# Side-chain swaps in a nanobody against a Burkholderiales response regulator

The target was a two-component system response regulator from Burkholderiales, possibly one domain of it.

Target sequence: MRTLFVEDNAELREQIGELLAEEGLAVVDCDCAEDALRLYTTQRFDLVITDVSLPQMSGIDLARAILRAQPGAWVVFLSGYALGENLSSFGPHVRALLKPFELEQLQALVEAVRASCSLRA

Starting nanobody, numbered sequentially along the chain: QVQLVESGGGSVQPGGSLRLSCVVSGYGFIIGYWGWFRQVPGKGLEWVSGILVEPGTTYYADSVKGRFTISQDNAKNTVYLQMNSLKPEDTAMYYCAAFIVPPDEPYPRMYWGKGTQVTVSS

Folding the sequences together gives this model.
Amino acid sequence: MRTLFVEDNAELREQIGELLAEEGLAVVDCDCAEDALRLYTTQRFDLVITDVSLPQMSGIDLARAILRAQPGAWVVFLSGYALGENLSSFGPHVRALLKPFELEQLQALVEAVRASCSLRA
Amino acid sequence: QVQLVESGGGSVQPGGSLRLSCVVSGYGFIIGYWGWFRQVPGKGLEWVSGILVEPGTTYYADSVKGRFTISQDNAKNTVYLQMNSLKPEDTAMYYCAAFIVPPDEPYPRMYWGKGTQVTVSS
């Protein structure tokens, strides 16, 4: 599964990127929402994982732009605080992981995306 | 077909102002993400400012915050960049860009204008 991963902290971006790759994801990463928007149009992604706290545009703003264009997109927020029930207002495949998160939580999300991708008619 | 045309560039002295315009054709309503980028010859493209049309949130690079203002006018299919207190380091080719879904396609594209030159020098 091709995954766009957005995280402004270089050390976290490398560490989490390795975890995602170990889960079998083909990861393309970047450090801001503006680059993520450009990258999103250069290839097809099955999953977007974004930190909420990004410089300038937040991960929430990034998700709004993507979901307006692709309402069924899989978007996972990484957040240091609970985001509440506003996730369902974004779309049917929007999820959140509260940092620090357990590996099992990541694995469950990856499996849900994988199952969704394999259910095509 | 979607086309973006920038205008309003030119030469000004430091401290001057310019207003850039980006007119959209081939798309009847401004929605989605619209941004301004700039490029100095021999350097990479630098993001300057953006607007997410719904809910209407605006964003600015730290280097332009407080000096530049992005806005839109749907009646004219136009996005603006008001540039105040211009500095020599603002000298660049300025490009308008839009992240939108074309009418006949299911996937978003990034559309780019051809650019308008801004030069700030005494």
């Amino acid at each position: 599964m091709r995954t766009l991963f957005v995280e402004d902290n270089a050390e976290l971006r490398e560490q989490i990127g390795e975890l995602l790759a170990e889960e079998g994801l083909a990861v393309v990463d970047c450090d801001c929402a503006e680059d993520a928007l450009r990258l999103y149009t250069t290839q097809r992604f099955d999953l977007v994982i974004t930190d909420v706290s990004l410089p300038q545009m937040s991960g929430i703003d990034l998700a709004r732009a993507i979901l307006r264009a692709q309402p069924g997109a899989w978007v996972v927020f990484l957040s240091g605080y609970a985001l509440g029930e506003n996730l369902s207002s974004f779309g049917p495949h929007v999820r959140a992981l509260l940092k620090p998160f357990e590996l099992e939580q990541l694995q469950a999300l990856v499996e849900a995306v994988r199952a969704s991708c394999s259910l095509r008619a | 077909q979607v086309q973006l045309v920038e205008s309003g560039g030119g030469s000004v002295q430091p401290g001057g102002s310019l207003r850039l315009s980006c007119v959209v054709s081939g798309y009847g309503f401004i929605i989605g993400y619209w941004g301004w980028f700039r490029q100095v010859p021999g350097k990479g493209l630098e993001w300057v400012s953006g607007i997410l049309v719904e809910p209407g949130t605006t964003y600015y690079a730290d280097s332009v915050k407080g000096r530049f203002t992005i806005s839109q006018d749907n009646a004219k299919n136009t996005v603006y960049l008001q540039m105040n207190s211009l500095k020599p380091e603002d000298t660049a080719m300025y490009y308008c860009a839009a992240f939108i879904v074309p009418p006949d396609e299911p996937y978003p594209r990034m559309y780019w204008g051809k650019g308008t030159q801004v030069t700030v020098s005494s």

None of these binders was made or tested, so every structure and binding effect described is a computed prediction.

## Design 1: Phe99Arg

Swapping Phe99 for arginine in the binder's CDR3 had a strongly negative predicted effect. The phenylalanine had rested against Leu37, Tyr40, Thr41 and Ala69 on the target's helices, whereas the variant could not be placed with confidence. A charged side chain probably suited this largely nonpolar patch poorly. The starting nanobody remained the current lead.

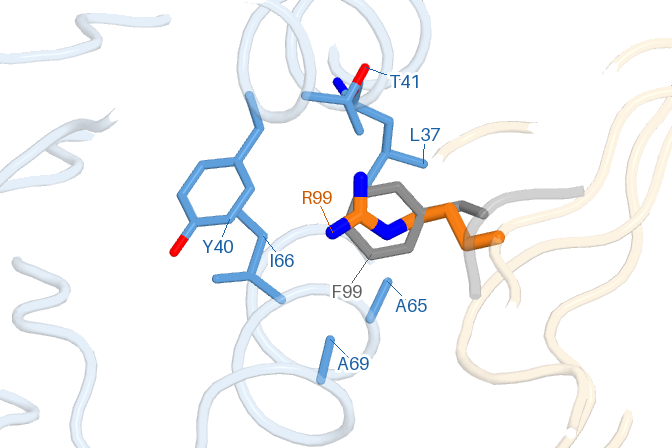
Phe99Arg is laid onto the earlier pose, with the old side chain in gray, the new one in orange and target residues, including Leu37, Tyr40, Thr41 and Ala69, in blue. Here and below, any dashes link polar atoms that lie close in one sampled model; the text goes by what most predictions agree on, which may be fewer bonds.

## Design 2: Phe99Trp

With tryptophan at the same position, the predicted effect was also strongly negative. Phenylalanine's four target contacts gave way to an uncertain binding mode. Aromatic character alone was therefore not enough, and the larger double ring may have crowded the space between the target's helices. Phe99 stayed.

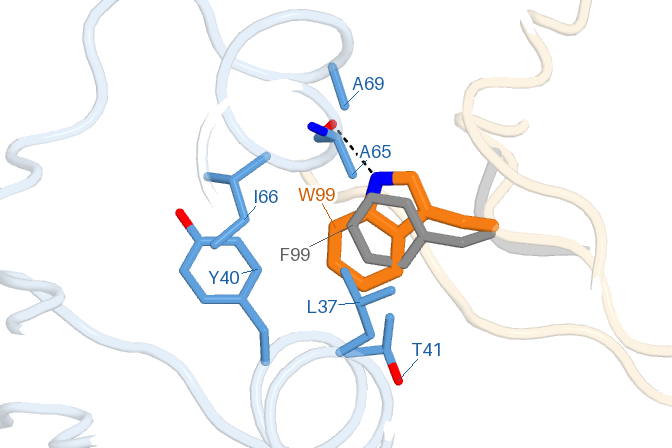
Phe99Trp is shown with target Leu37, Tyr40, Thr41 and Ala69.

## Design 3: Arg109Pro

The CDR3 swap Arg109Pro carried a large negative predicted effect and was discarded. Arginine had only grazed the target's Thr41, so that contact hardly explained why the variant had no reliable placement. Proline restricts the backbone and removes its amide hydrogen, which may have distorted the loop between the binder's contact residues Pro108 and Met110.

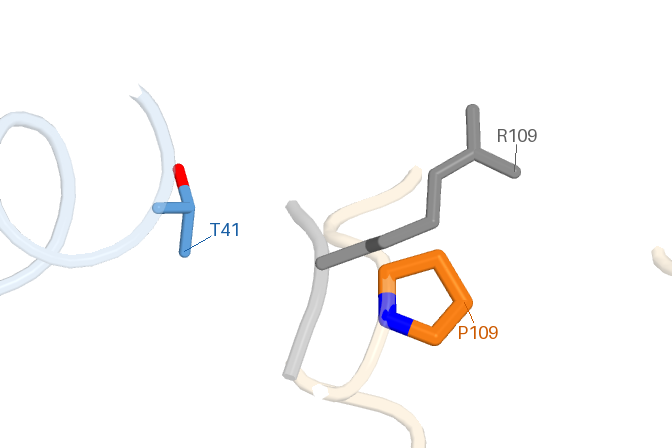
Arg109Pro is overlaid on the earlier pose beside target Thr41.

## Design 4: Val53Thr

In CDR2, Val53Thr had a positive predicted effect and became the current lead. Neither residue touched the target consistently, so the contacts did not explain the gain. Threonine keeps valine's branched shape while exchanging a methyl for a hydroxyl, which might have suited the solvent or the surrounding loop better.

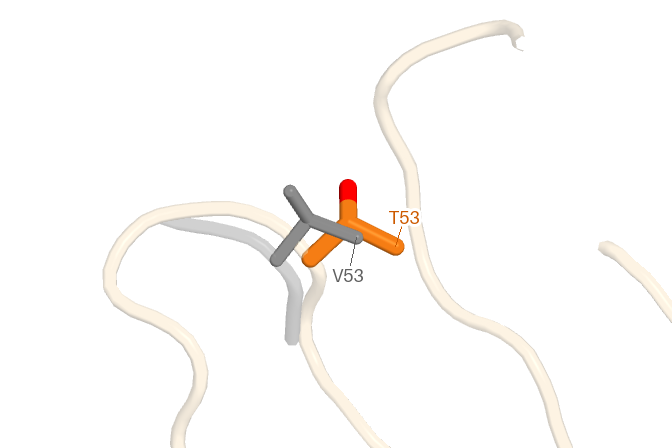
Val53Thr is shown with no target residue near enough to be drawn.

## Design 5: Leu52Val

For the neighbouring swap, Leu52Val, the predicted effect was sharply negative. In the current lead, this CDR2 leucine lay against the target's helical Ala65, but no dependable complex emerged with valine. Valine is one carbon shorter and branches closer to the backbone, so it may have been unable to reach that surface. Leucine was retained.

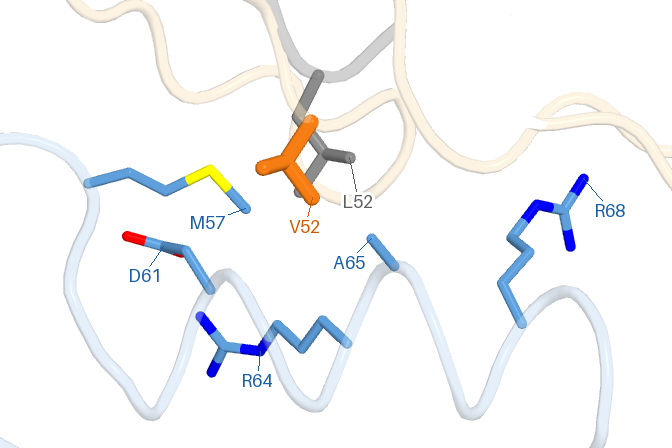
Leu52Val appears with target Met57, Asp61 and Ala65.

## Design 6: Tyr33Ser and Phe99Leu

Combining Tyr33Ser in CDR1 with Phe99Leu in CDR3 gave a negative predicted effect, and neither was kept. Tyr33 had covered the target's Leu37 and Met57, while Phe99 met Leu37, Tyr40 and Thr41. The variant's position on the target was uncertain. Removing both rings around Leu37 plausibly weakened the modelled packing, although the blame could not be divided between the swaps.

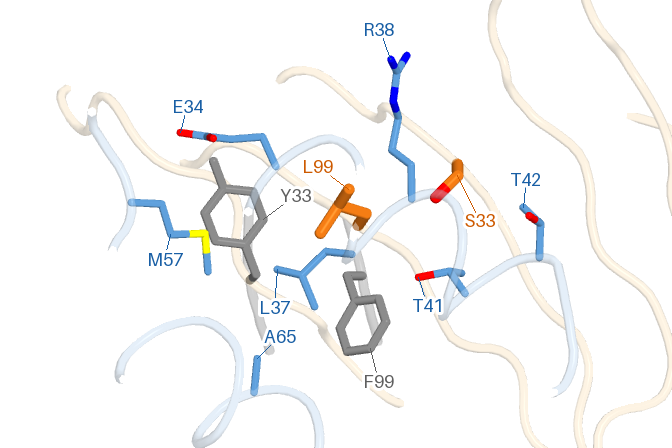
Tyr33Ser and Phe99Leu are shown with target Leu37, Thr41 and Met57.

## Design 7: Tyr107Glu

A large negative predicted effect followed from Tyr107Glu in CDR3, leaving the current lead unchanged. The tyrosine had done two jobs, hydrogen bonding to the backbone of the target's Tyr40 and Gln43 and pressing against Tyr40, Arg44 and Gln70. The glutamate variant could not be positioned reliably. Glutamate lacks a ring and ordinarily cannot donate a hydrogen bond, and any attraction to the target's Arg44 apparently did not compensate.

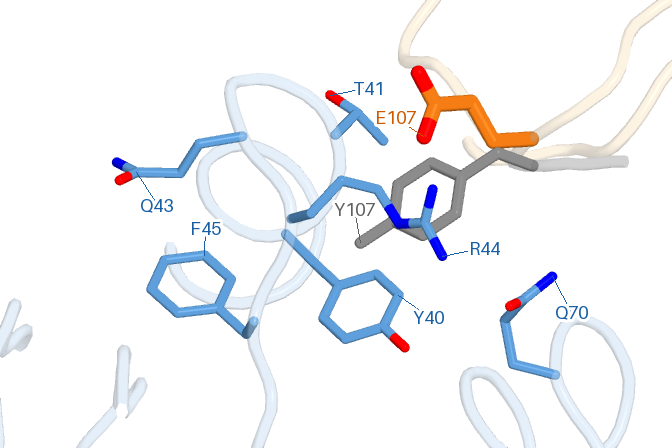
Tyr107Glu is laid onto the earlier pose among target Tyr40, Gln43, Arg44 and Gln70.

## Design 8: Phe99Ile

The predicted effect of Phe99Ile was heavily negative, so Phe99 stayed. Where the ring had met the target's Leu37, Tyr40 and Thr41, isoleucine gave no well-defined arrangement. Because isoleucine is also hydrophobic, this result, alongside those for arginine and tryptophan, suggested that the site depended on phenylalanine's particular size and flat shape.

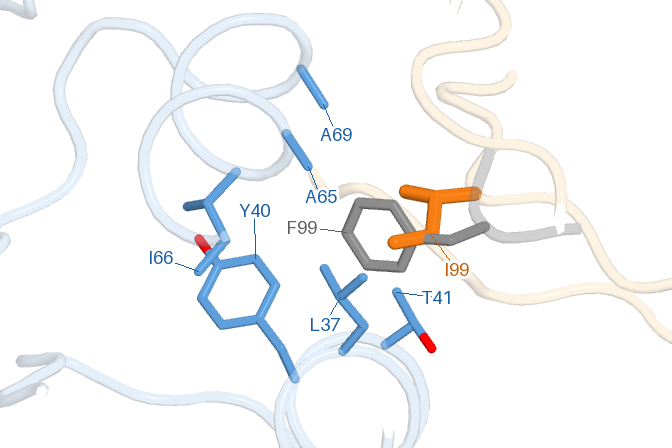
Phe99Ile is drawn with target Leu37, Tyr40 and Thr41.

## Design 9: Pro55Val

Pro55Val in CDR2 was essentially neutral in its predicted effect and was not carried forward. Neither proline nor valine made lasting contact with the target. The loop seemed able to do without proline's rigidity here, in contrast to the sensitivity of the binder's nearby Leu52.

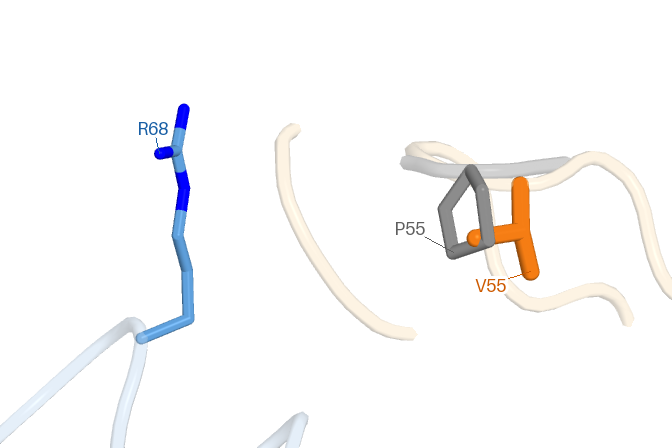
Pro55Val is shown near target Arg68.

## Design 10: Met110Tyr

The predicted effect was positive for Met110Tyr in CDR3, which joined Thr53 in the current lead. Tyrosine touched the same target residues as methionine had: Leu37, Arg38 and Thr41, along one helix. With the partners unchanged, any explanation was tentative. A broad ring with fewer rotatable bonds may have covered this partly nonpolar, partly polar surface more effectively.

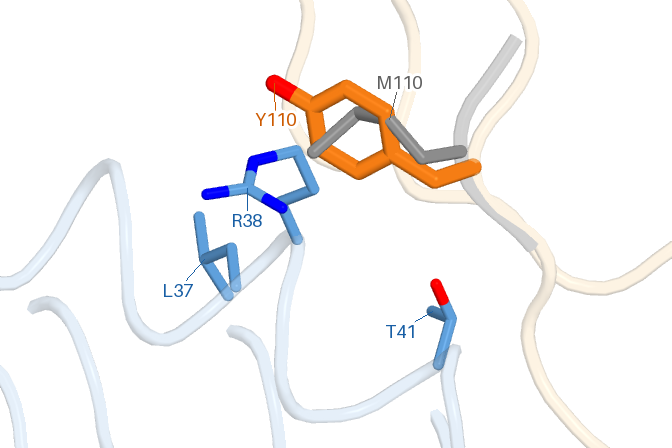
Met110Tyr is shown against target Leu37, Arg38 and Thr41.

## Design 11: Val101Ile

Although Val101Ile added just one carbon to CDR3, its predicted effect was strongly negative, and it was dropped. Both valine and isoleucine leaned on the target's Ala69, at the end of a helix. The contacts offered no explanation, but the result showed that a chemically conservative swap could still be costly in a prediction.

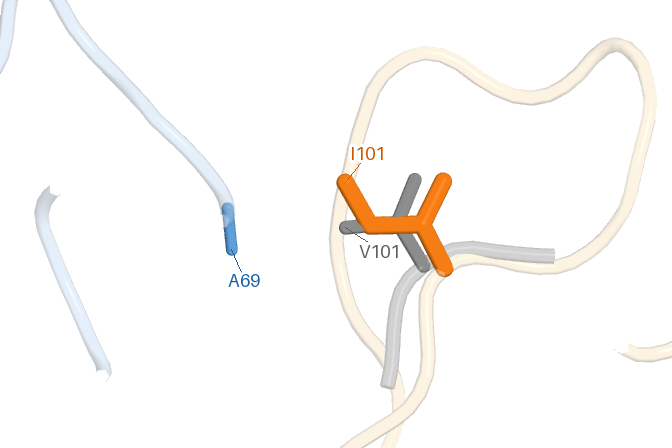
Val101Ile appears beside target Ala69.

## Design 12: Thr57Ser and Val101Arg

Together, Thr57Ser in CDR2 and Val101Arg in CDR3 produced a positive predicted effect, and both entered the current lead. Binder position 57 had no persistent target contact before or after. Arg101 preserved valine's packing against the target's Ala69 and added a hydrogen bond to that residue's backbone, while the binder's Phe99 lost its own contact with Ala69.

Arginine pairs a flexible nonpolar stem with a hydrogen-bonding tip, a plausible match for a helix end, where backbone carbonyls often lack partners. Isoleucine had offered no such tip. Still, neither swap was tried alone, so the gain belonged to the pair.

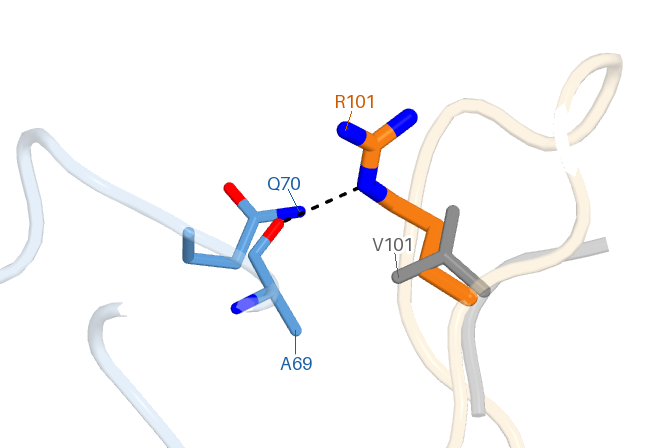
Val101Arg is shown with target Ala69 and Gln70.

## Design 13: Leu52Val

Repeated in the updated lead, Leu52Val again had a strongly negative predicted effect and was set aside. Leucine now reached the target's Met57 and Asp61 as well as Ala65, while the valine variant once more lacked a trustworthy placement. The same outcome in two backgrounds supported the inference that leucine's reach and shape mattered.

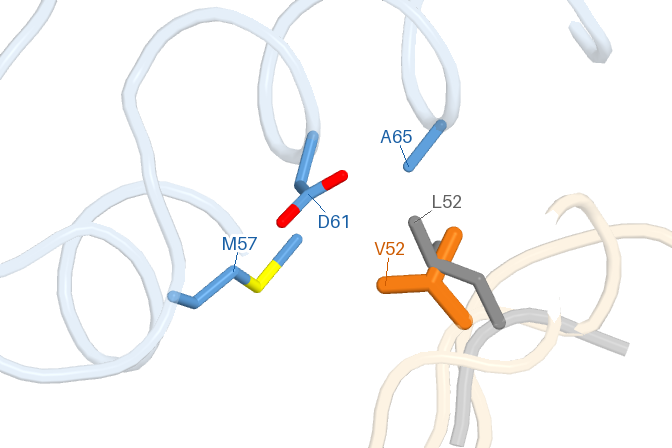
Leu52Val is drawn with target Met57, Asp61 and Ala65.

## Design 14: Leu52Val and Pro103Tyr

When Leu52Val was paired with Pro103Tyr in CDR3, the predicted effect was large and negative, and the current lead stood. Leu52 had bridged the target's Met57, Asp61 and Ala65, whereas Pro103 had no regular partner. The variant's binding mode was unresolved. Leu52Val alone had been enough for such a decline, so Pro103Tyr provided no evident rescue, and its own effect remained unknown.

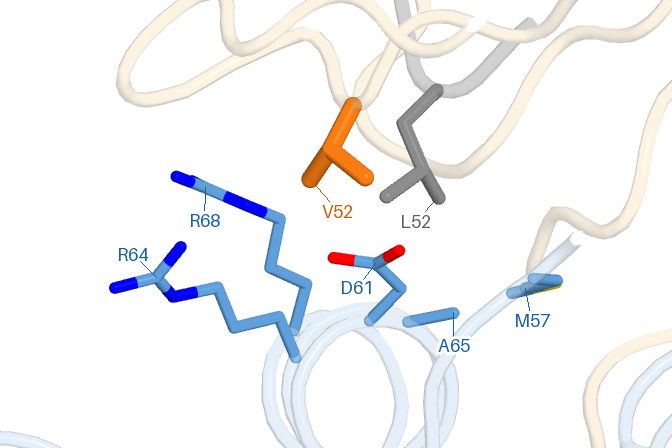
The Leu52Val swap of this pair appears with target Met57, Asp61 and Ala65.

## Design 15: Phe99Leu

On its own, Phe99Leu had a markedly negative predicted effect and was not adopted. The current lead's phenylalanine spanned two target helices, touching Leu37, Tyr40 and Thr41 on one and Ala65 and Ile66 on the other. No convincing complex was obtained with leucine. Like isoleucine, it probably supplied too little flat surface to fill that space.

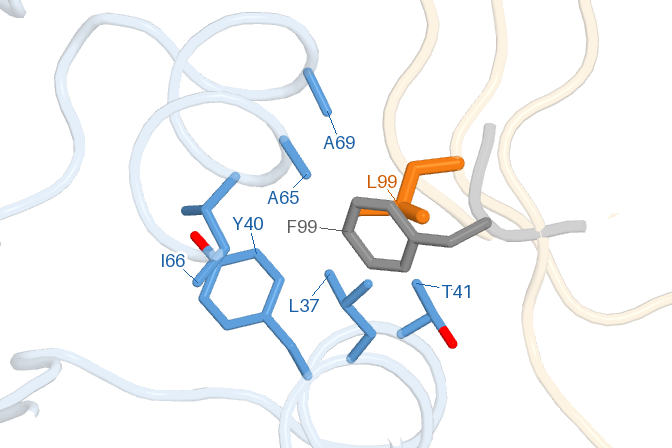
Phe99Leu is shown with target Leu37, Tyr40, Thr41, Ala65 and Ile66.

## Design 16: Leu52Arg and Tyr110Phe

Leu52Arg in CDR2 and Tyr110Phe in CDR3 jointly had a strongly negative predicted effect, and both were discarded. Leu52 had contacted the target's Met57, Asp61 and Ala65, and Tyr110 its Leu37, Arg38 and Thr41. The variant could not be confidently located on the target. Arginine may have fitted leucine's space poorly despite the acidic Asp61 nearby, or the tyrosine hydroxyl may have mattered. The paired swaps could not distinguish these possibilities.

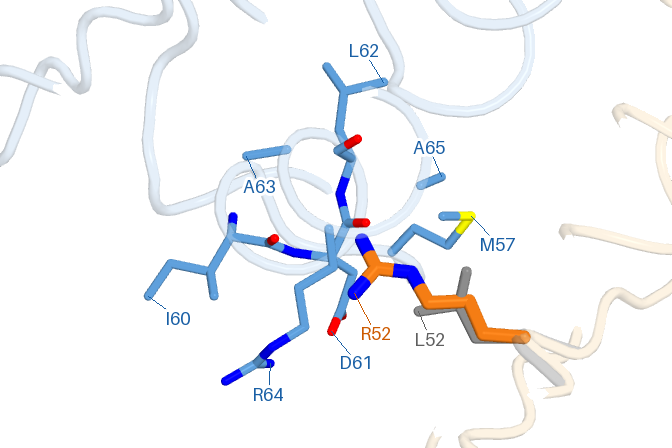
Leu52Arg is overlaid on the earlier pose near target Met57, Asp61 and Ala65.

## The resulting nanobody

Design 12 was the best overall, carrying Val53Thr, Thr57Ser, Val101Arg and Met110Tyr. Its predicted advantage over the start was large, and its interface was modelled with confidence.

Final sequence: QVQLVESGGGSVQPGGSLRLSCVVSGYGFIIGYWGWFRQVPGKGLEWVSGILTEPGSTYYADSVKGRFTISQDNAKNTVYLQMNSLKPEDTAMYYCAAFIRPPDEPYPRYYWGKGTQVTVSS

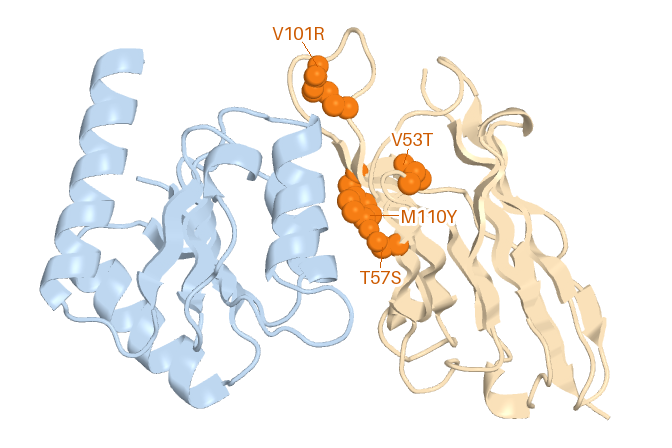
The whole final complex shows the target in pale blue, the binder in pale orange and the side chains that differ from the start as orange spheres.

## What this target wanted from a binder

The predictions favored a closely fitted hydrophobic core: binder Phe99 between two target helices, and Leu52 against the target's Met57, Asp61 and Ala65. Around that core they favored tyrosines, with binder Tyr107 combining packing and backbone hydrogen bonds around the target's Tyr40 and Gln43, and Tyr110 covering its Leu37, Arg38 and Thr41. Binder Arg101, which hydrogen bonded to the backbone of target Ala69, was favored in combination with Ser57. Thr53 helped without a steady contact.

Other binder residues supported the modelled interface but were never swapped individually. Tyr33 covered the target's Leu37 and Met57, Tyr59 hydrogen bonded to its Asp61, and Pro108 met its Tyr40, Ala69 and Gln70. Binder Ile31 lay against target Arg68, while the framework's Trp47 touched target Glu34 and Gln56, and its Trp112 touched target Arg38.

The predictions disfavored larger, aliphatic or charged replacements for the binder's Phe99, along with valine at 52, isoleucine at 101, glutamate at 107 and proline at 109. Overall, they favored preserving the exact shapes in the core and seeking gains around its edge.